Recognition of an archaeal zinc/iron-chelating domain by a helical minibinder

The target was a zinc/iron-chelating domain-containing protein from Candidatus Woesearchaeota, possibly represented here by a single domain.

Target sequence: MKQEKFETENIVSVMISKNTPEEEVEKLGKECTRCNHCCRIDSGILFEDDVTRIADWMRLPRDEFIKNYLDPHERFNTKCWKLKQIKEDNKPYGRCILLDETGCSVHEIKPKYCRLLSTVSRHGQQLAVWFALNYFVNPDDPESIRQWAQYTKTHPTIPGGKLHELVQDRERLQRILNYEE

The 92-residue starting minibinder: SPEEEITEAAEELRRIAKEFDKVLDKVHKDEEIDEEVLKRIKRKLERLIRRLERMLKNPDLTPEQREMVERIIQLAKHLKHNTEMLLIIFFN

Predicted structure:
Amino acid sequence: MKQEKFETENIVSVMISKNTPEEEVEKLGKECTRCNHCCRIDSGILFEDDVTRIADWMRLPRDEFIKNYLDPHERFNTKCWKLKQIKEDNKPYGRCILLDETGCSVHEIKPKYCRLLSTVSRHGQQLAVWFALNYFVNPDDPESIRQWAQYTKTHPTIPGGKLHELVQDRERLQRILNYEE
Amino acid sequence: SPEEEITEAAEELRRIAKEFDKVLDKVHKDEEIDEEVLKRIKRKLERLIRRLERMLKNPDLTPEQREMVERIIQLAKHLKHNTEMLLIIFFN
């Protein structure tokens, strides 16, 4: 009975959870076909190891890469970098600074964010939530949890991403949500 | 019965997901896609989500049935978000 219901639901899609291994997540995301749709409306997020790796690939000093290509960024109270966006007239969004006439100039060594997520994917939003839970949300940081709580008011989560799953001590969770930590 | 209703909802979501996959196939082949197909997918998902949310109000659901309904709702909301993103990307 439980096995049959689970199999019926899985005909729809593979269900990912917070604990799904990164290599399985990567398989679920379609490999970029260089269609450039994602890169025309947004830009990638980089962590410190992405910065080093991509600057080296581009043969730029790290500080020069940061200055010319990145803006400081923060999600769920976790600091990171975001590739600059170039705004085009008549659009509320901008293309990634690394997008040129032939596509993404760092396609071969894309930031982890760009490698794992695709907005032109059946799993797109699930992958974005997985990434947030594994790279941005910090259950030991009360402010990170409060920001996640706000996010999930308007966005679905995945198994492992509910507040009581992230902070299992219910008294602590209540203190966090009441700004007592 | 709740069991039959849950099964029917899961099958409907499967059908909608197949419609979405056909649009994605065209996107990846750089073929033209149809805004009205995406709008239809979105409307089907909105109706399915409302149906499932009403189902959650049934006090006769077992804990297992309630969990299954909630999971189908989450999957439907994820697919709706993906559909909305394609609408933004291609049709603003």

The site comprised the target's loop from T119 to H123, the adjoining helical residues Q125 and Q126, and patches around V12 and M15, H37 and I41, and P156. The binder faced it with helices 1 and 3. All structures and changes in binding described here were computed predictions, not measurements. Each variant was made by editing the best binder so far, called the parent.

The variant E70K+R71K+H81M was predicted to be neutral. All three edits lay in helix 3. Lysine at 71 rested against target M15 as arginine had, and position 70 lost only a marginal contact. Methionine at 81 kept histidine's contact with target Q125 and also reached H155 and P156, but the set brought no net gain and was dropped.

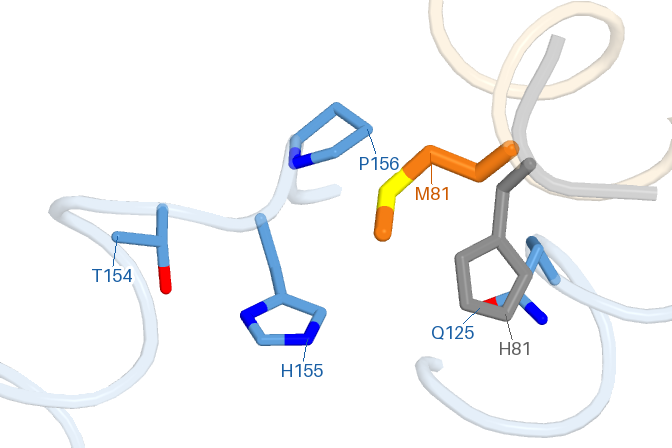
H81M beside target Q125, T154, H155 and P156, with the old side chain in gray, the new one in orange and target residues in blue. Dashes in these pictures mark polar contacts in a single prediction; the text goes by what most predictions agree on, which may be fewer bonds.

L75E+N82R+I89A was predicted to be strongly deleterious. In the parent's helix 3, L75 lay against target M15, N82 hydrogen-bonded to the backbone of target R122 and Q125, and I89 met target H37 and I41. The variant could not be placed reliably on the target. Adding two charges and trimming a hydrophobic side chain plausibly disrupted the interface, but no single edit could be blamed.

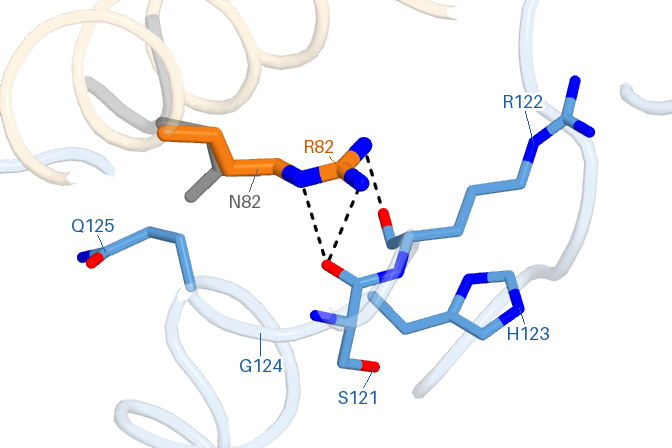
N82R with target residues S121 through Q125.

For F20D+E70A, the predicted effect was deleterious. The ring of F20, in helix 1, had packed against target R122, whereas aspartate hardly reached it. Binder E70 had only grazed target K162, so the ring was the likelier loss. An aromatic face can suit arginine better than an opposite charge on a side chain too short to pair with it.

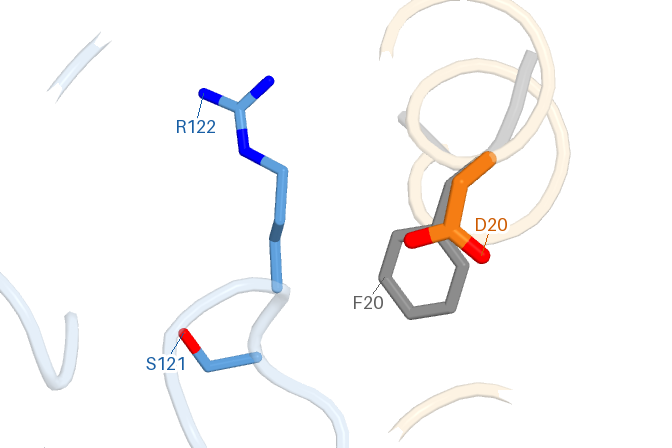
F20D with target S121 and R122.

H28W+N82S+F90Y was predicted to be deleterious. Tryptophan in helix 1 exchanged a hydrogen bond to the backbone of target V120 for packing against K30, T33, C35 and V120. In helix 3, tyrosine hydrogen-bonded to target H37 where phenylalanine had packed, while the short serine lost asparagine's bonds to the target backbone. Binder L86 also left target V120. These losses may have outweighed the new contacts.

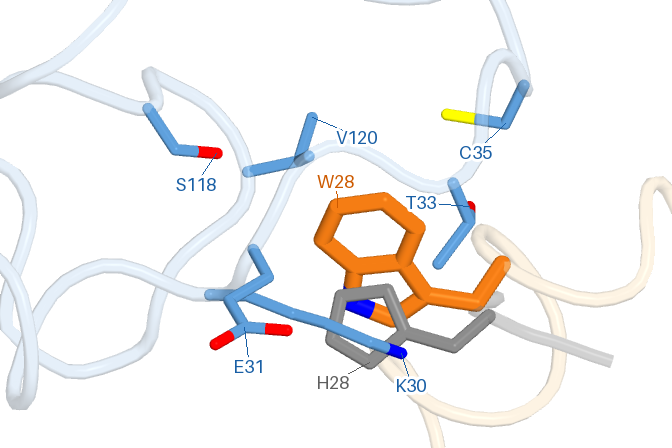
H28W with target K30, E31, T33, C35, S118 and V120.

The prediction for H28M+R71F was neutral, and the parent was retained. Methionine at 28 gave up the bond to the backbone of target V120 and leaned on target E31. Phenylalanine at 71 preserved contact with target M15, although binder L75 lost its own. The histidine's hydrogen bond appeared dispensable, at least in this combination.

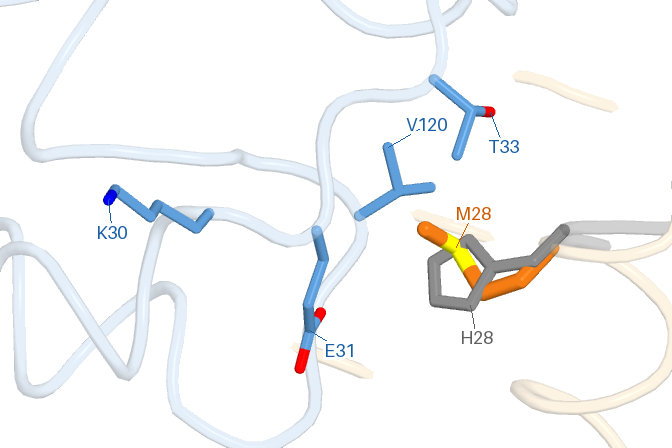
H28M with target K30, E31, T33 and V120.

L13M+V27T, both in helix 1, was predicted to be neutral and was not kept. Methionine turned a glancing contact with target V12 into packing. Position 27, previously against target V120, now made a backbone hydrogen bond to target H37. That bond had also appeared in variants retaining valine, so it did not require threonine.

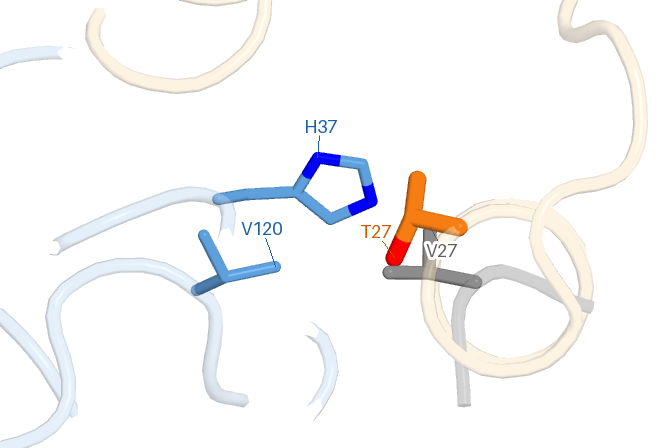
V27T with target H37 and V120.

A17E+E64K+H78M was predicted to be beneficial and became the parent. In helix 1, glutamate formed a salt bridge with target R122, which alanine had scarcely reached. In helix 3, M78 gave up histidine's hydrogen bonds to target Q125 and T157 but packed more broadly, across Q125, Q126, P156, T157 and I158. Position 64 had no persistent contact before or after. Charge pairing and a flexible nonpolar fit were both plausible contributors, though neither was tested alone.

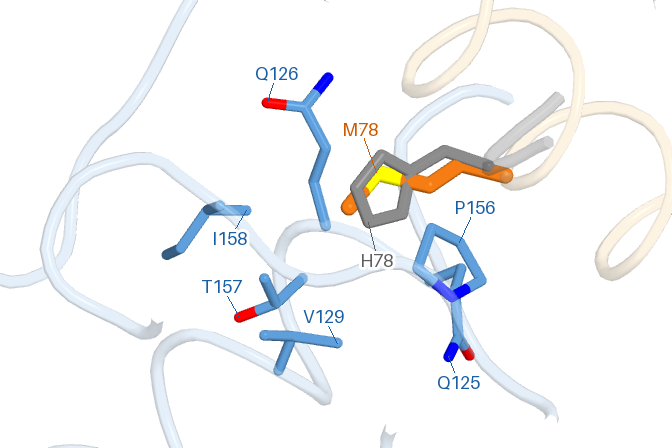
H78M with target Q125, Q126, V129, P156, T157 and I158.

On its own, N82E was predicted to be neutral and was not adopted. Asparagine had bonded to the backbone of target R122 and Q125, and glutamate bonded to that of G124 and Q125. Together with the serine variant, this suggested that reaching the target backbone mattered more than the exact polar group.

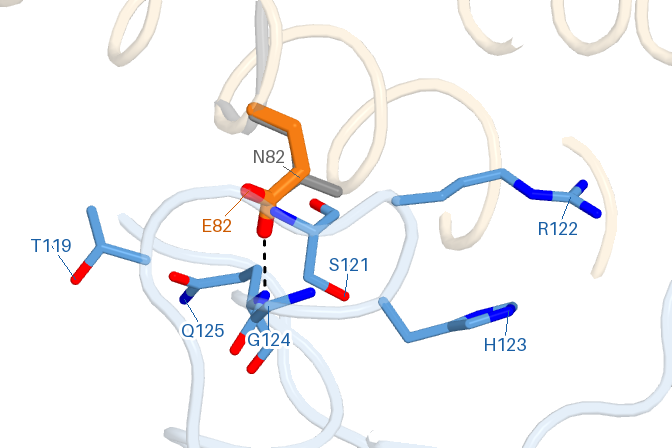
N82E with target T119 and S121 through Q125.

A neutral effect was predicted for M68W, leaving the parent unchanged. Methionine in helix 3 had touched target T8, and tryptophan spread across F6, E7 and T8. Covering more of this target helix brought no evident advantage.

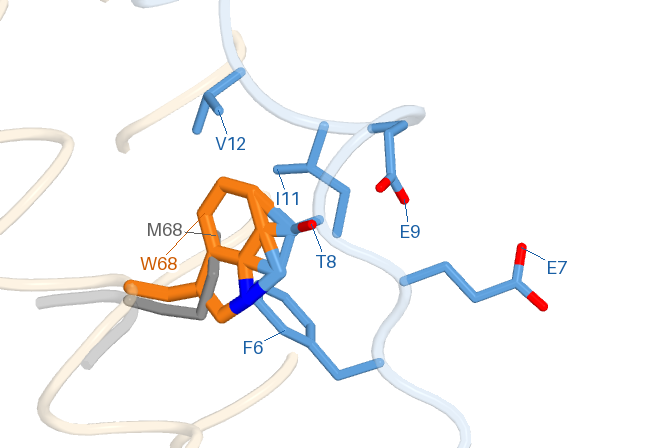
M68W with target F6, E7, T8, E9, I11 and V12.

E3Q+R71K was predicted to be beneficial and was carried forward. At the start of helix 1, glutamine hydrogen-bonded to target T8 where glutamate had made no lasting contact, and binder T7 gained a bond to the same residue. Lysine at 71 kept target M15 and added V12. R71K had earlier belonged to a neutral set, which hinted at a role for E3Q without isolating it.

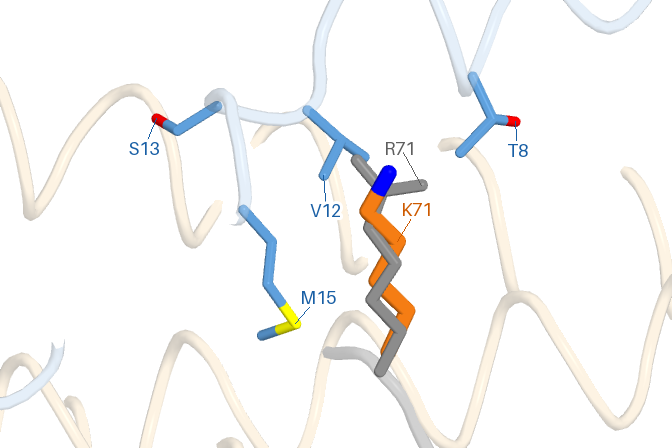
R71K with target T8, V12, S13 and M15.

The single edit I89R was predicted to be deleterious. Arginine retained isoleucine's packing against target I41 and T119 and added hydrogen bonds to T119. Nearby, however, binder M85 and L86 lost their contacts with target T119 and V120, respectively. The new bonds probably did not repay the cost of fitting a long, charged side chain into this nonpolar stretch of helix 3.

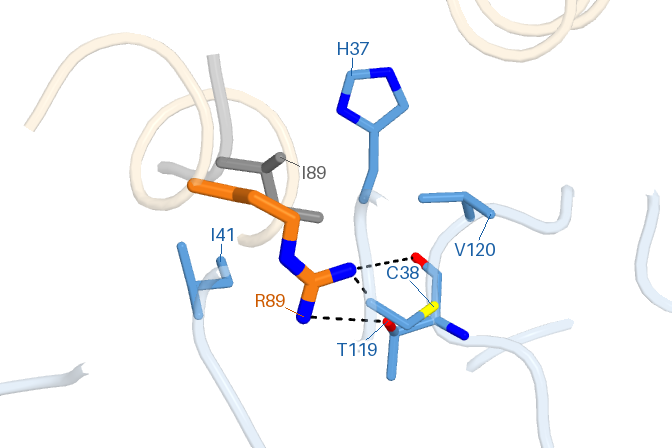
I89R with target H37, C38, I41, T119 and V120.

Q74L was predicted to be beneficial and gave the next parent. Glutamine in helix 3 had only brushed target M15, P156 and T157, whereas leucine settled against M15, a natural partner for an aliphatic side chain. Elsewhere, binder D30 gained a salt bridge with target R40, while binder K71 left M15 and binder M85 and I89 left target T119. The gain belonged to this one edit, though it may have reflected both local packing and the wider adjustment.

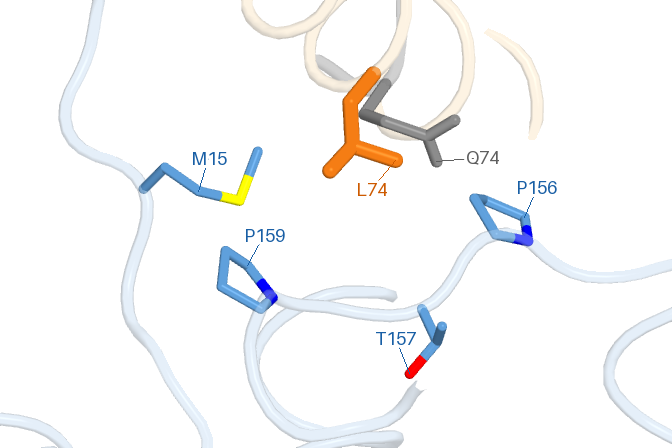
Q74L with target M15, P156, T157 and P159.

For L75K, the prediction was strongly deleterious. Leucine had lain against target S13 and M15. Lysine still touched M15 and bonded to the backbone of target I11, but binder Q3, D30 and M68 lost their respective interactions with target T8, R40 and E9. A charge here apparently unsettled the wider interface, consistent with the earlier variant containing L75E.

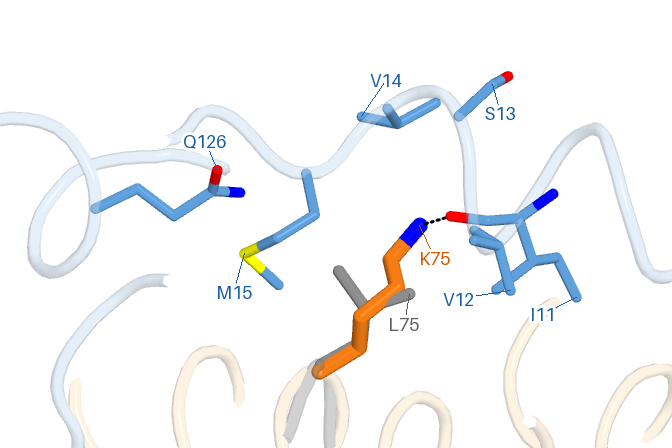
L75K with target I11 through M15 and Q126.

E11R was predicted to be neutral and was set aside. Both side chains at this helix 1 position only skimmed target I11, so reversing the charge presumably had little to act on.

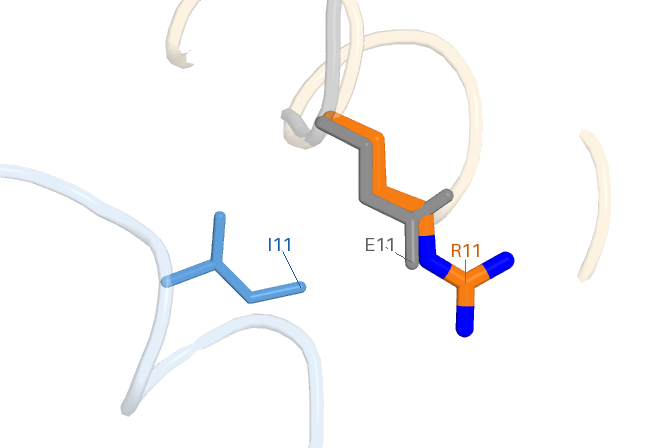
E11R with target I11.

The combination F20Y+L24K+L74V was predicted to be deleterious. Tyrosine kept target R122 and added a bond to the backbone of V120. Lysine paired with target E31 but held only V120 of the V120 to R122 stretch that leucine had covered. Valine stayed on target M15 and also met P156. Binder E17 lost its salt bridge to R122, and binder H28 and D30 lost hydrogen bonds. Disturbance along the target loop was a plausible cause, but the edits could not be separated.

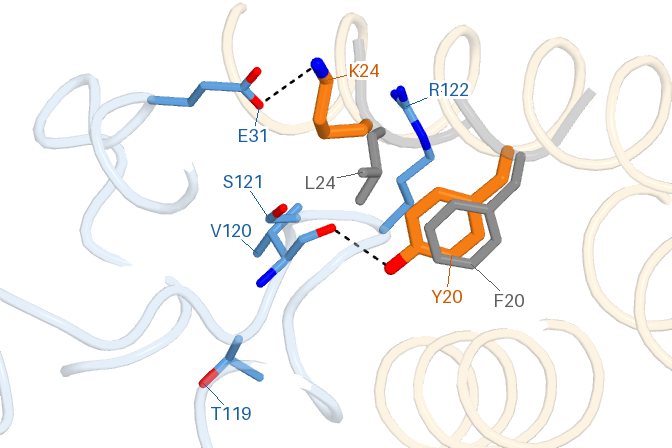
L24K and F20Y with target E31 and T119 through R122.

L74F was predicted to be deleterious. Phenylalanine extended beyond leucine's partner, target M15, to Q126, I158 and P159. Meanwhile, binder Q3 and T7 lost their bonds to target T8, and binder D30 its salt bridge with target R40. The bulkier ring may have shifted the binder, gaining local contact at the expense of distant interactions.

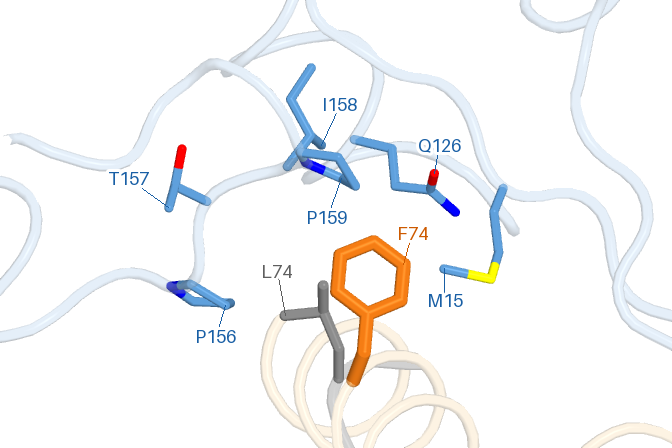
L74F with target M15, Q126 and P156 through P159.

The best design overall carried E3Q+A17E+E64K+R71K+Q74L+H78M. It had a confidently modelled interface and was predicted to be a large improvement on the starting binder.

Final sequence: SPQEEITEAAEELRRIEKEFDKVLDKVHKDEEIDEEVLKRIKRKLERLIRRLERMLKNPDLTPKQREMVEKIILLAKMLKHNTEMLLIIFFN

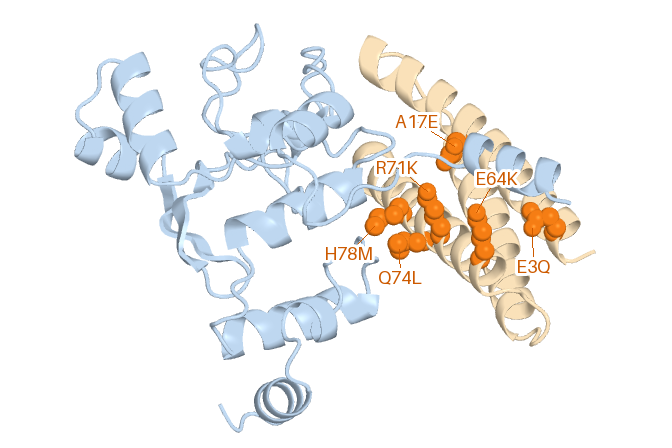
The final complex, with the target in pale blue, the binder in pale orange and side chains that differ from the start as orange spheres.

Taken together, the predictions favored a binder whose helix 1 surrounded target R122 with acidic residues at 17 and 21, an aromatic ring at 20 and leucine at 24. On helix 3, they favored leucines at 74 and 75 against target M15, methionine at 78 between the target's Q125 and P156 segments, a polar side chain at 82 long enough to reach the target backbone, and nonpolar residues at 86, 89 and 90 facing target V120, I41 and H37. Uncharged polar residues at binder positions 3 and 7 bonded to target T8, and binder D30 paired with target R40. Several of these preferences rested on combined edits or modelled contacts alone. Single edits argued most clearly against lysine at 75, arginine at 89 and phenylalanine at 74, each of which made new local contacts while established ones were lost elsewhere.